# Mutations in a minibinder against a Streptobacillus single-stranded DNA-binding protein

The target was the single-stranded DNA-binding protein from Streptobacillus.

Target sequence: MKSASFIGRMSYKSNIELKKNVKLIKFELAINKKDSDTEYFKFTAWGKMAEIIETYCQKGVKIWVRAEPRQLKIDGKEFVYFQVEAIELLEFKKENKKEILNNFDW

Starting binder sequence: QHHYGFYSKNPKVMKIYDIIRATAVIYKKLGKKKEGIRELKIIKKIIKKSKFTENDKINFFLYAKMMKEYLLEPQ

The predicted pose of the binder on its target:
């Protein structure tokens, strides 16, 4: 069992995909370090989490994620990606704030 | 387990997520989805009037919507 936590800003987000009838989204977070080098980490989210990220996590918004690191091999080269386990949304676009806070209709 | 999807270091905030999840899980097991949705609406009203921050409230509402959709899924 392995897990890591990140705070970063959405820098890239894929379209929703269906894999074995489950929604998935791929995204990257840009993470600033005190020494000014920006790091980029790749994430995958599934199901309802994918829907939340697609709808509410526009480019530039800050989020916290906890994710499991996973390894992928392509042409003998190893890549690491992170499968999302949990989030906390730290910033919102104004339009999303209004929609969510005023949504009593359901 | 991949079962909740929302987290906070603040134990008061985590308690609210736990209440939302437990409400949805319990009513789904009982086959009482309409009652579960009604309870989630009550929880949203309480959250709206609470002293939680605006950002916490937004996260609570998103999670409540996620749990409503879980309730509406077929068994």
């Amino acid at each position: 069992m392995k897990s890591a936590s990140f705070i970063g800003r959405m820098s890239y987000k894929s379209n929703i995909e269906l894999k074995k009838n489950v929604k998935l989204i791929k995204f990257e977070l840009a993470i600033n370090k005190k020494d000014s080098d920006t790091e980029y980490f790749k994430f995958t989210a599934w199901g309802k989490m994918a829907e939340i990220i697609e709808t509410y996590c526009q480019k530039g918004v800050k989020i916290w994620v906890r994710a499991e690191p996973r390894q992928l091999k392509i042409d003998g080269k190893e890549f690491v990606y992170f499968q999302v386990e949990a989030i906390e949304l730290l910033e919102f676009k104004k339009e999303n704030k209004k929609e969510i806070l005023n949504n009593f209709d359901w | 387990q991949h079962h909740y999807g929302f987290y906070s270091k603040n134990p008061k905030v985590m308690k609210i997520y736990d209440i939302i999840r437990a409400t949805a899980v319990i009513y789904k097991k009982l086959g009482k989805k309409k009652e579960g949705i009604r309870e989630l609406k009550i929880i949203k009203k309480i959250i709206k009037k609470s002293k939680f921050t605006e950002n916490d409230k937004i996260n609570f509402f998103l999670y409540a919507k996620m749990m409503k959709e879980y309730l509406l899924e077929p068994q």

Nothing was measured experimentally; all structures and outcomes below are computational predictions.

## 1. Glu54Asp and Ala64Leu

With Glu54Asp and Ala64Leu in the binder, predicted binding improved. Both sites lay in helix 3. The shorter Asp54 kept its contact with target Leu101 but gave up a salt bridge to target Lys97. Leu64, like alanine, lay against target Trp106, whose backbone now hydrogen-bonded to binder Lys68 instead of Lys41. Leucine may have covered the indole ring more fully, although neither mutation was tested alone. This candidate became the baseline.

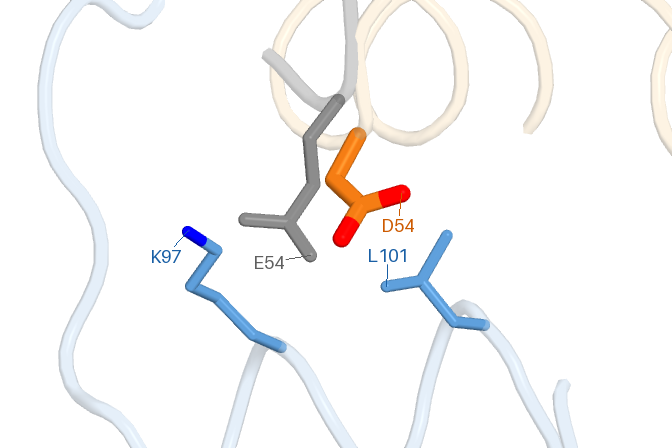
Glu54Asp, with the old side chain in gray, the new one in orange, and target Lys97 and Leu101 in blue. These views use one predicted model apiece and draw its polar contacts as dashes; the discussion ignores those that don't recur across predictions.

## 2. Leu40Val and Leu62Met

Carrying Leu40Val and Leu62Met, the modelled complex appeared less stable than the baseline. Val40, in helix 2, still met target Trp106. Met62, in helix 3, kept target Ile52 and Tyr56 but exchanged Phe104 for Leu89 and Phe92. Binder Phe6 and Phe61 also lost contact with target Ile52 and Ile100, respectively, suggesting disturbed hydrophobic packing. Neither mutation was kept.

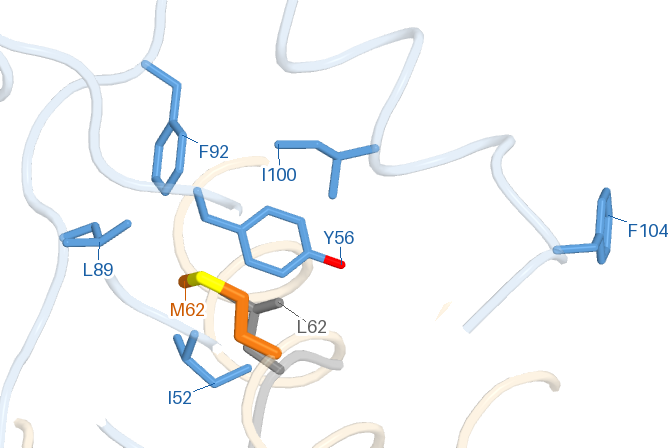
Leu62Met among target Ile52, Tyr56, Leu89, Phe92 and Phe104.

## 3. Ser8Leu and Asn59Lys

In the Ser8Leu and Asn59Lys variant, predicted recognition of the target was far poorer than in the baseline. Binder Ser8 had only grazed target Glu88, whereas Asn59, in helix 3, had packed against target Leu89 and hydrogen-bonded to its backbone. A long, charged lysine may be a poor substitute for that compact amide, but the candidate could not be placed reliably on the target. It was discarded.

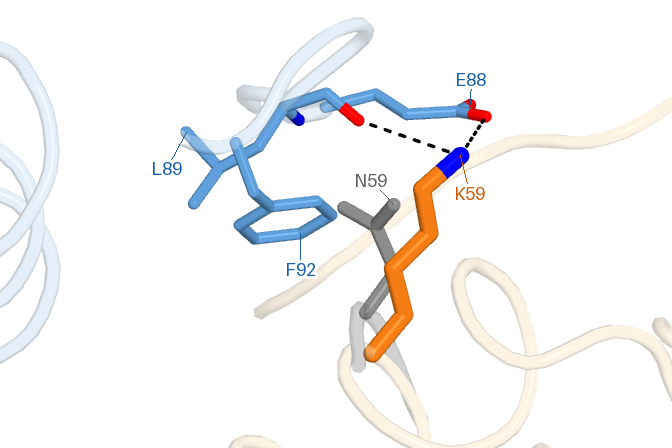
Asn59Lys beside target Glu88, Leu89 and Phe92.

## 4. Tyr4Glu

Variant Tyr4Glu showed a loss in predicted affinity. Tyr4, in the binder's N-terminal loop, had rested against target Trp46 and Met49, while glutamate only brushed target Glu85. Leaving that nonpolar patch uncovered probably accounted for the loss, and tyrosine was retained.

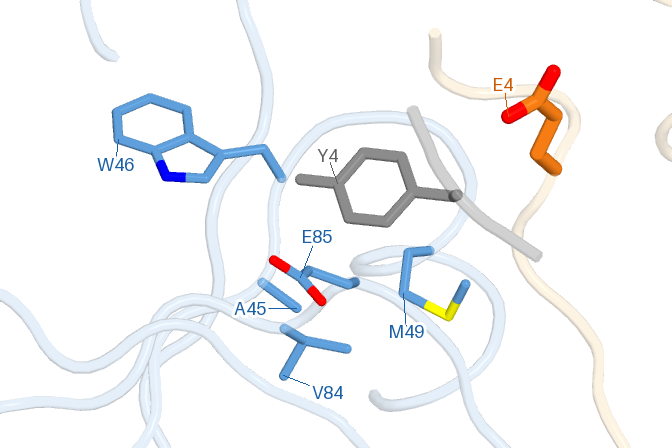
Tyr4Glu with target Trp46, Met49, Val84 and Glu85.

## 5. Phe6Tyr and Asp54Thr

With Phe6Tyr and Asp54Thr in the binder, predicted binding worsened. Loop residue Tyr6 kept target Ile87 but traded Ile52 for Glu88, perhaps because its hydroxyl suited the nonpolar site poorly. Thr54 still touched target Leu101. Binder Tyr17 gained a hydrogen bond to target Glu88, while binder Lys68 lost its bond to the backbone of target Trp106. The baseline stood.

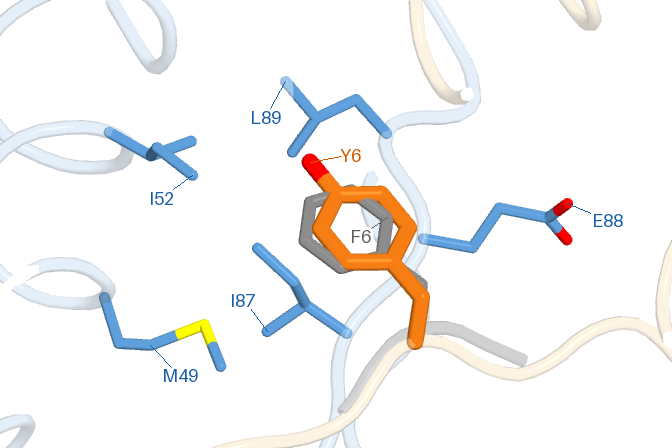
Phe6Tyr near target Ile52, Ile87 and Glu88.

## 6. Tyr7Ile

Carrying Tyr7Ile, the modelled complex appeared more stable than the baseline. Isoleucine preserved this loop position's contact with target Trp64 and its backbone hydrogen bond with target Ile87, and added packing against target Arg66, Ala86 and Ile87. Binder Lys9 also reached target Trp64. A β-branched side chain favors an extended backbone, which may have helped the loop lie along the target strand. The mutation joined the baseline.

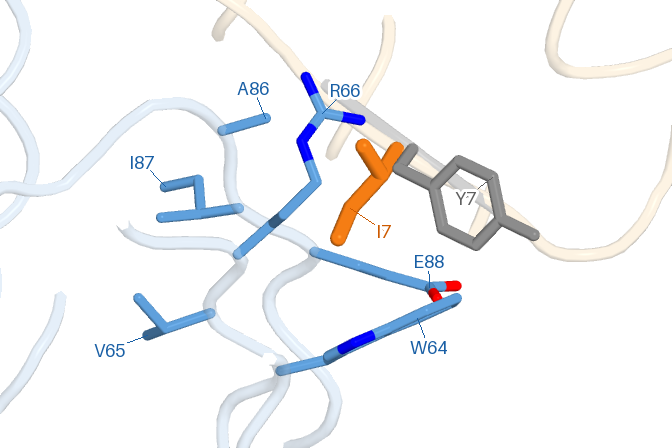
Tyr7Ile with target Trp64, Arg66, Ala86 and Ile87.

## 7. Leu40Phe and Leu64Tyr

In the Leu40Phe and Leu64Tyr variant, predicted recognition was poorer than in the baseline. Both binder leucines had contacted target Trp106. Tyr64 still did, but Phe40 found no consistent partner and neighboring Lys41 lost the tryptophan. Binder Leu62 and Lys65 also parted from target Phe104. The larger rings may have crowded the site holding the target's C-terminal tail, and both leucines were retained.

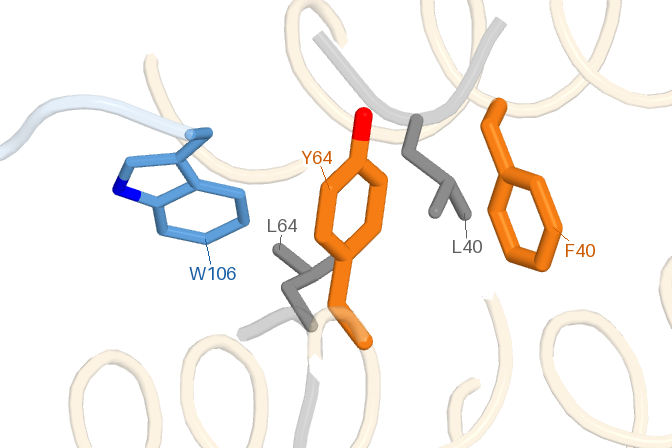
Leu40Phe and Leu64Tyr around target Trp106.

## 8. Ile37Phe and Met66Arg

The variant with Ile37Phe and Met66Arg showed a large loss in predicted affinity. Ile37, in helix 2, had scarcely reached target Trp106, while Met66, in helix 3, had lain against target Lys48 and Met49. Arginine would bring positive charge near that lysine, but the candidate's position was too uncertain to confirm any repulsion. It was not carried forward.

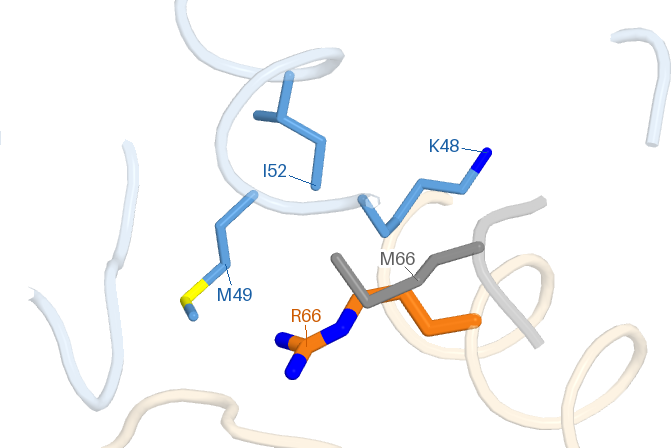
Met66Arg beside target Lys48, Met49 and Ile52.

## 9. Ile58Pro and Phe61Leu

With Ile58Pro and Phe61Leu in the binder, predicted binding worsened sharply. The original helix 3 residues had together covered target Phe92, Lys97, Ile100, Leu101 and Phe104, and no dependable binding mode emerged without them. Proline probably distorted the helix, and leucine offered less surface than phenylalanine, although their effects were not separated. The baseline was unchanged.

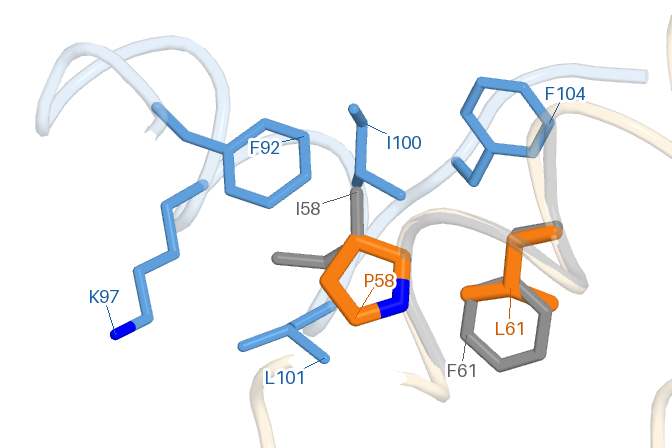
Ile58Pro and Phe61Leu, overlaid on the earlier design's pose, with target Phe92, Lys97, Ile100, Leu101 and Phe104.

## 10. Phe6Ile and Leu40Met

Carrying Phe6Ile and Leu40Met, the modelled complex appeared far less stable than the baseline. Ile6 touched target Ile87 but no longer Ile52, and binder Met66 lost target Met49. Met40 maintained the contact with target Trp106. These changes pointed tentatively to the missing phenyl ring, which had bridged a target strand and helix. Both mutations were dropped.

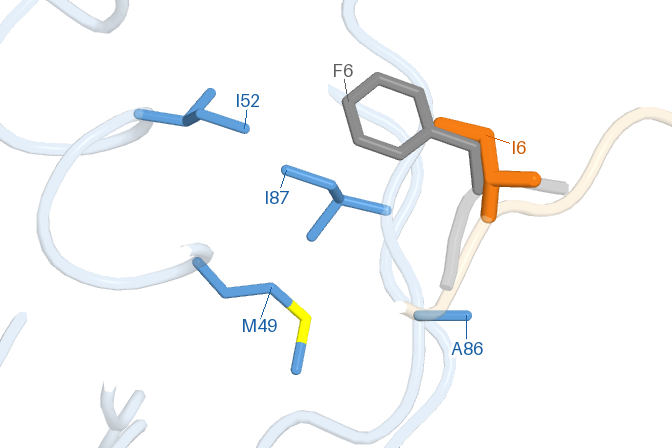
Phe6Ile with target Met49, Ile52, Ala86 and Ile87.

## 11. His3Pro and Phe60Leu

In the His3Pro and Phe60Leu variant, predicted recognition improved over the baseline. Binder His3 had only skimmed target Glu85, and neither Pro3 nor either residue at position 60 engaged the target consistently. Elsewhere, binder Lys44 gained a hydrogen bond to the backbone of target Phe104, and binder Asn59 reached target Glu88. Contacts at the mutated sites did not explain the gain, though proline may have stiffened the loop. This candidate became the baseline.

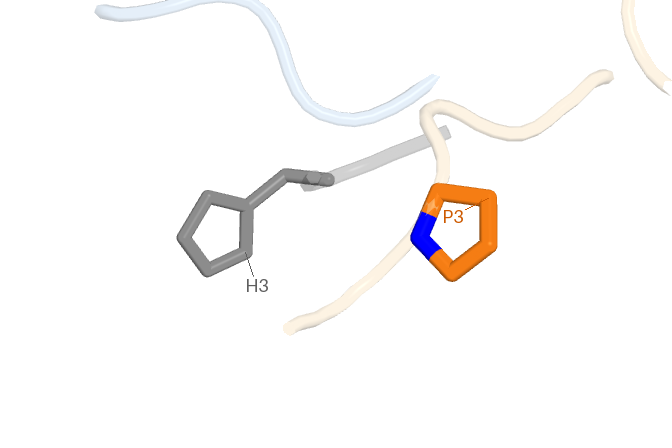
His3Pro, with the earlier binder overlaid on the candidate's pose and no target residue near enough to draw.

## 12. Tyr4Ile and Ser8Val

The variant with Tyr4Ile and Ser8Val showed a large loss in predicted affinity. Binder Tyr4 had packed against target Trp46, Met49, Val84 and Glu85 and hydrogen-bonded to the Trp46 backbone. Neither new residue held a steady contact. Binder Gly5 lost its backbone bonds to target Glu85 and Ile87, and binder Phe6 left target Ile52. The loop had apparently slipped, and new contacts, including a salt bridge from binder Lys9 to target Glu88, did not compensate. The baseline stood.

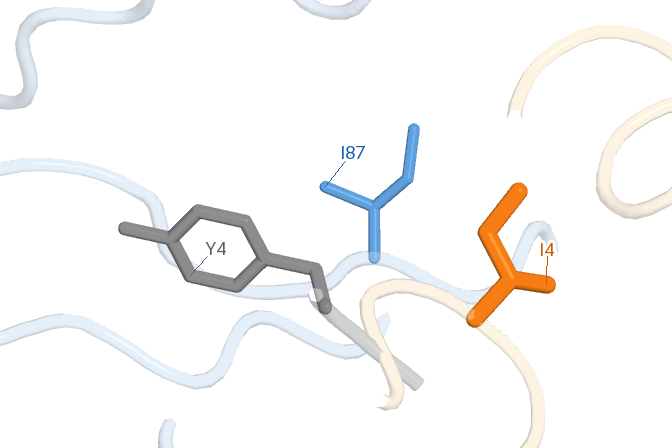
Tyr4Ile and target Ile87, with the earlier binder overlaid on the candidate's pose.

## 13. Tyr4Glu and Glu69Asp

With Tyr4Glu and Glu69Asp in the binder, predicted binding held roughly steady. Glu4 lacked tyrosine's broad contacts but, unlike in candidate 4, packed against target Met49 and hydrogen-bonded to its backbone. Asp69, in helix 3, kept target Lys48 and no longer lay close to the like-charged target Glu51. Either change may have offset the missing ring, although the baseline had also changed since candidate 4. The pair was not adopted.

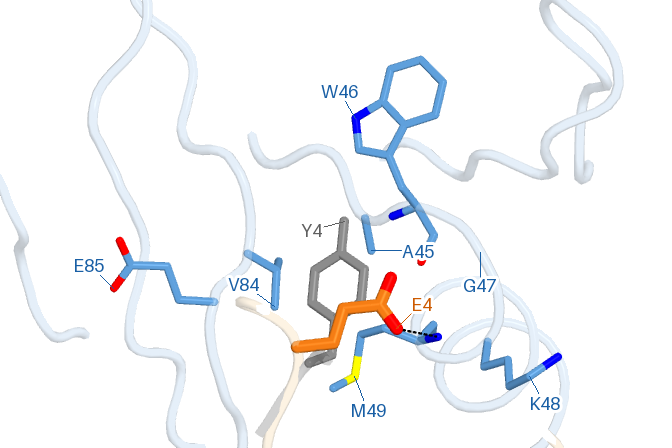
Tyr4Glu with target Trp46, Gly47, Lys48 and Met49.

## 14. Gly5Arg and Ile58His

Carrying Gly5Arg and Ile58His, the modelled complex appeared far less stable than the baseline. Binder Gly5 had paired with the backbone of target Glu85 and Ile87, where arginine may not have fitted. Histidine put a polar ring where binder Ile58 had met target Phe92, Lys97, Ile100 and Leu101. With no reliable placement of the binder, the cause remained unresolved, and the candidate was set aside.

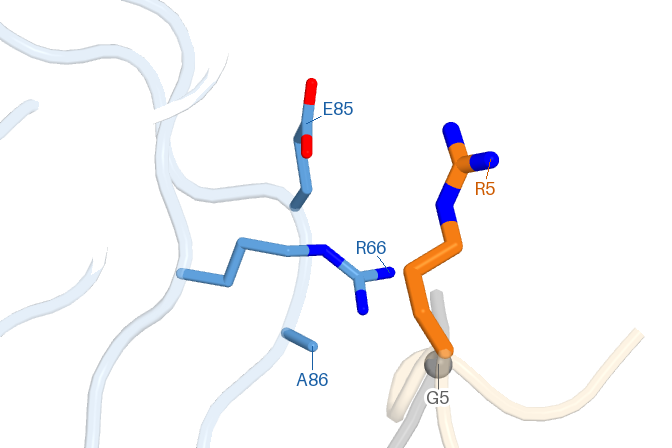
Gly5Arg near target Arg66, Glu85 and Ala86.

## 15. Phe6Val and Leu62Val

In the Phe6Val and Leu62Val variant, predicted recognition was far poorer than in the baseline. Val6 lost target Ile52 and only grazed Ala86 and Ile87. Val62 touched target Ile52 and Tyr56 but gave up Ile100 and Phe104. The valines were probably too short to span these hydrophobic surfaces, and neither was kept.

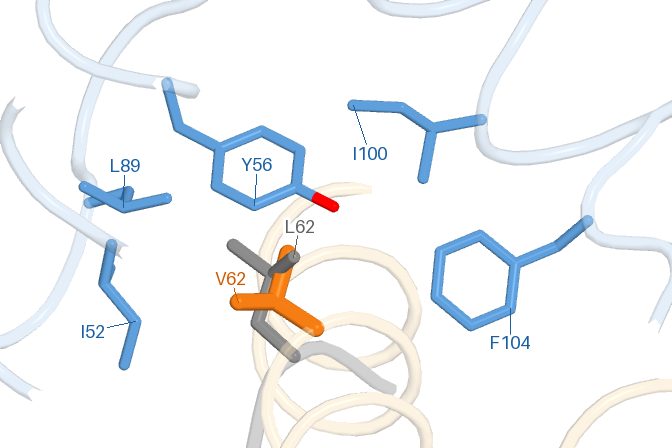
Leu62Val among target Ile52, Tyr56, Ile100 and Phe104.

## 16. Asn59Gln and Glu69Arg

The variant with Asn59Gln and Glu69Arg showed a large loss in predicted affinity. Glutamine's extra methylene may have displaced the amide that had bonded to the backbone of target Leu89. Arg69 would relieve repulsion from target Glu51 but could repel target Lys48. The modelled arrangement was too uncertain to distinguish these effects, and the baseline was retained.

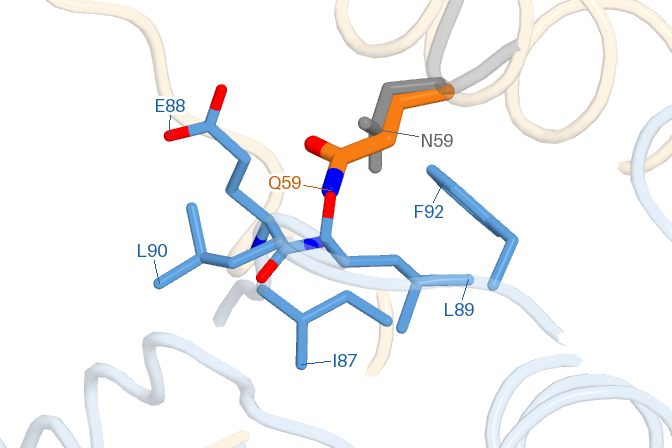
Asn59Gln, overlaid on the earlier design's pose, with target Glu88, Leu89, Leu90 and Phe92.

## Final design and interface preferences

Candidate 11 was the best design, combining His3Pro, Tyr7Ile, Glu54Asp, Phe60Leu and Ala64Leu. It was predicted to bind far better than the starting binder, through a confidently modelled interface.

Final binder sequence: QHPYGFISKNPKVMKIYDIIRATAVIYKKLGKKKEGIRELKIIKKIIKKSKFTDNDKINLFLYLKMMKEYLLEPQ

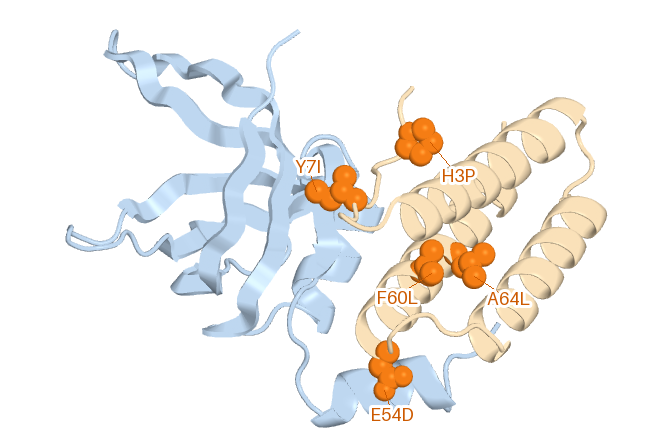
The whole final complex, with the target in pale blue, the binder in pale orange and side chains that differ from the start as orange spheres.

The predictions favored a binder loop paired with the target backbone at Glu85 and Ile87. The best loop had glycine at position 5, phenylalanine at 6 bridging target Ile52 and Ile87, and isoleucine at 7 against target Trp64, the only gain traced to a single mutation. Binder position 4 appeared to need contact around target Met49, which tyrosine supplied and glutamate managed in one context.

On the binder's helices, the predictions favored hydrophobic Ile58, Phe61 and Leu62 against the surface around target Ile100, Met66 against target Met49, and Asn59 at the backbone of target Leu89. Target Trp106 was best held by leucines at binder positions 40 and 64, with binder Lys44 and Lys68 bonding to the tail's backbone.

Mostly on the evidence of paired mutations, the predictions argued against replacing binder Gly5, Phe6 or Asn59, placing proline or a polar residue at 58, shortening Leu62, putting arginine near target Lys48, or surrounding target Trp106 with larger aromatic rings.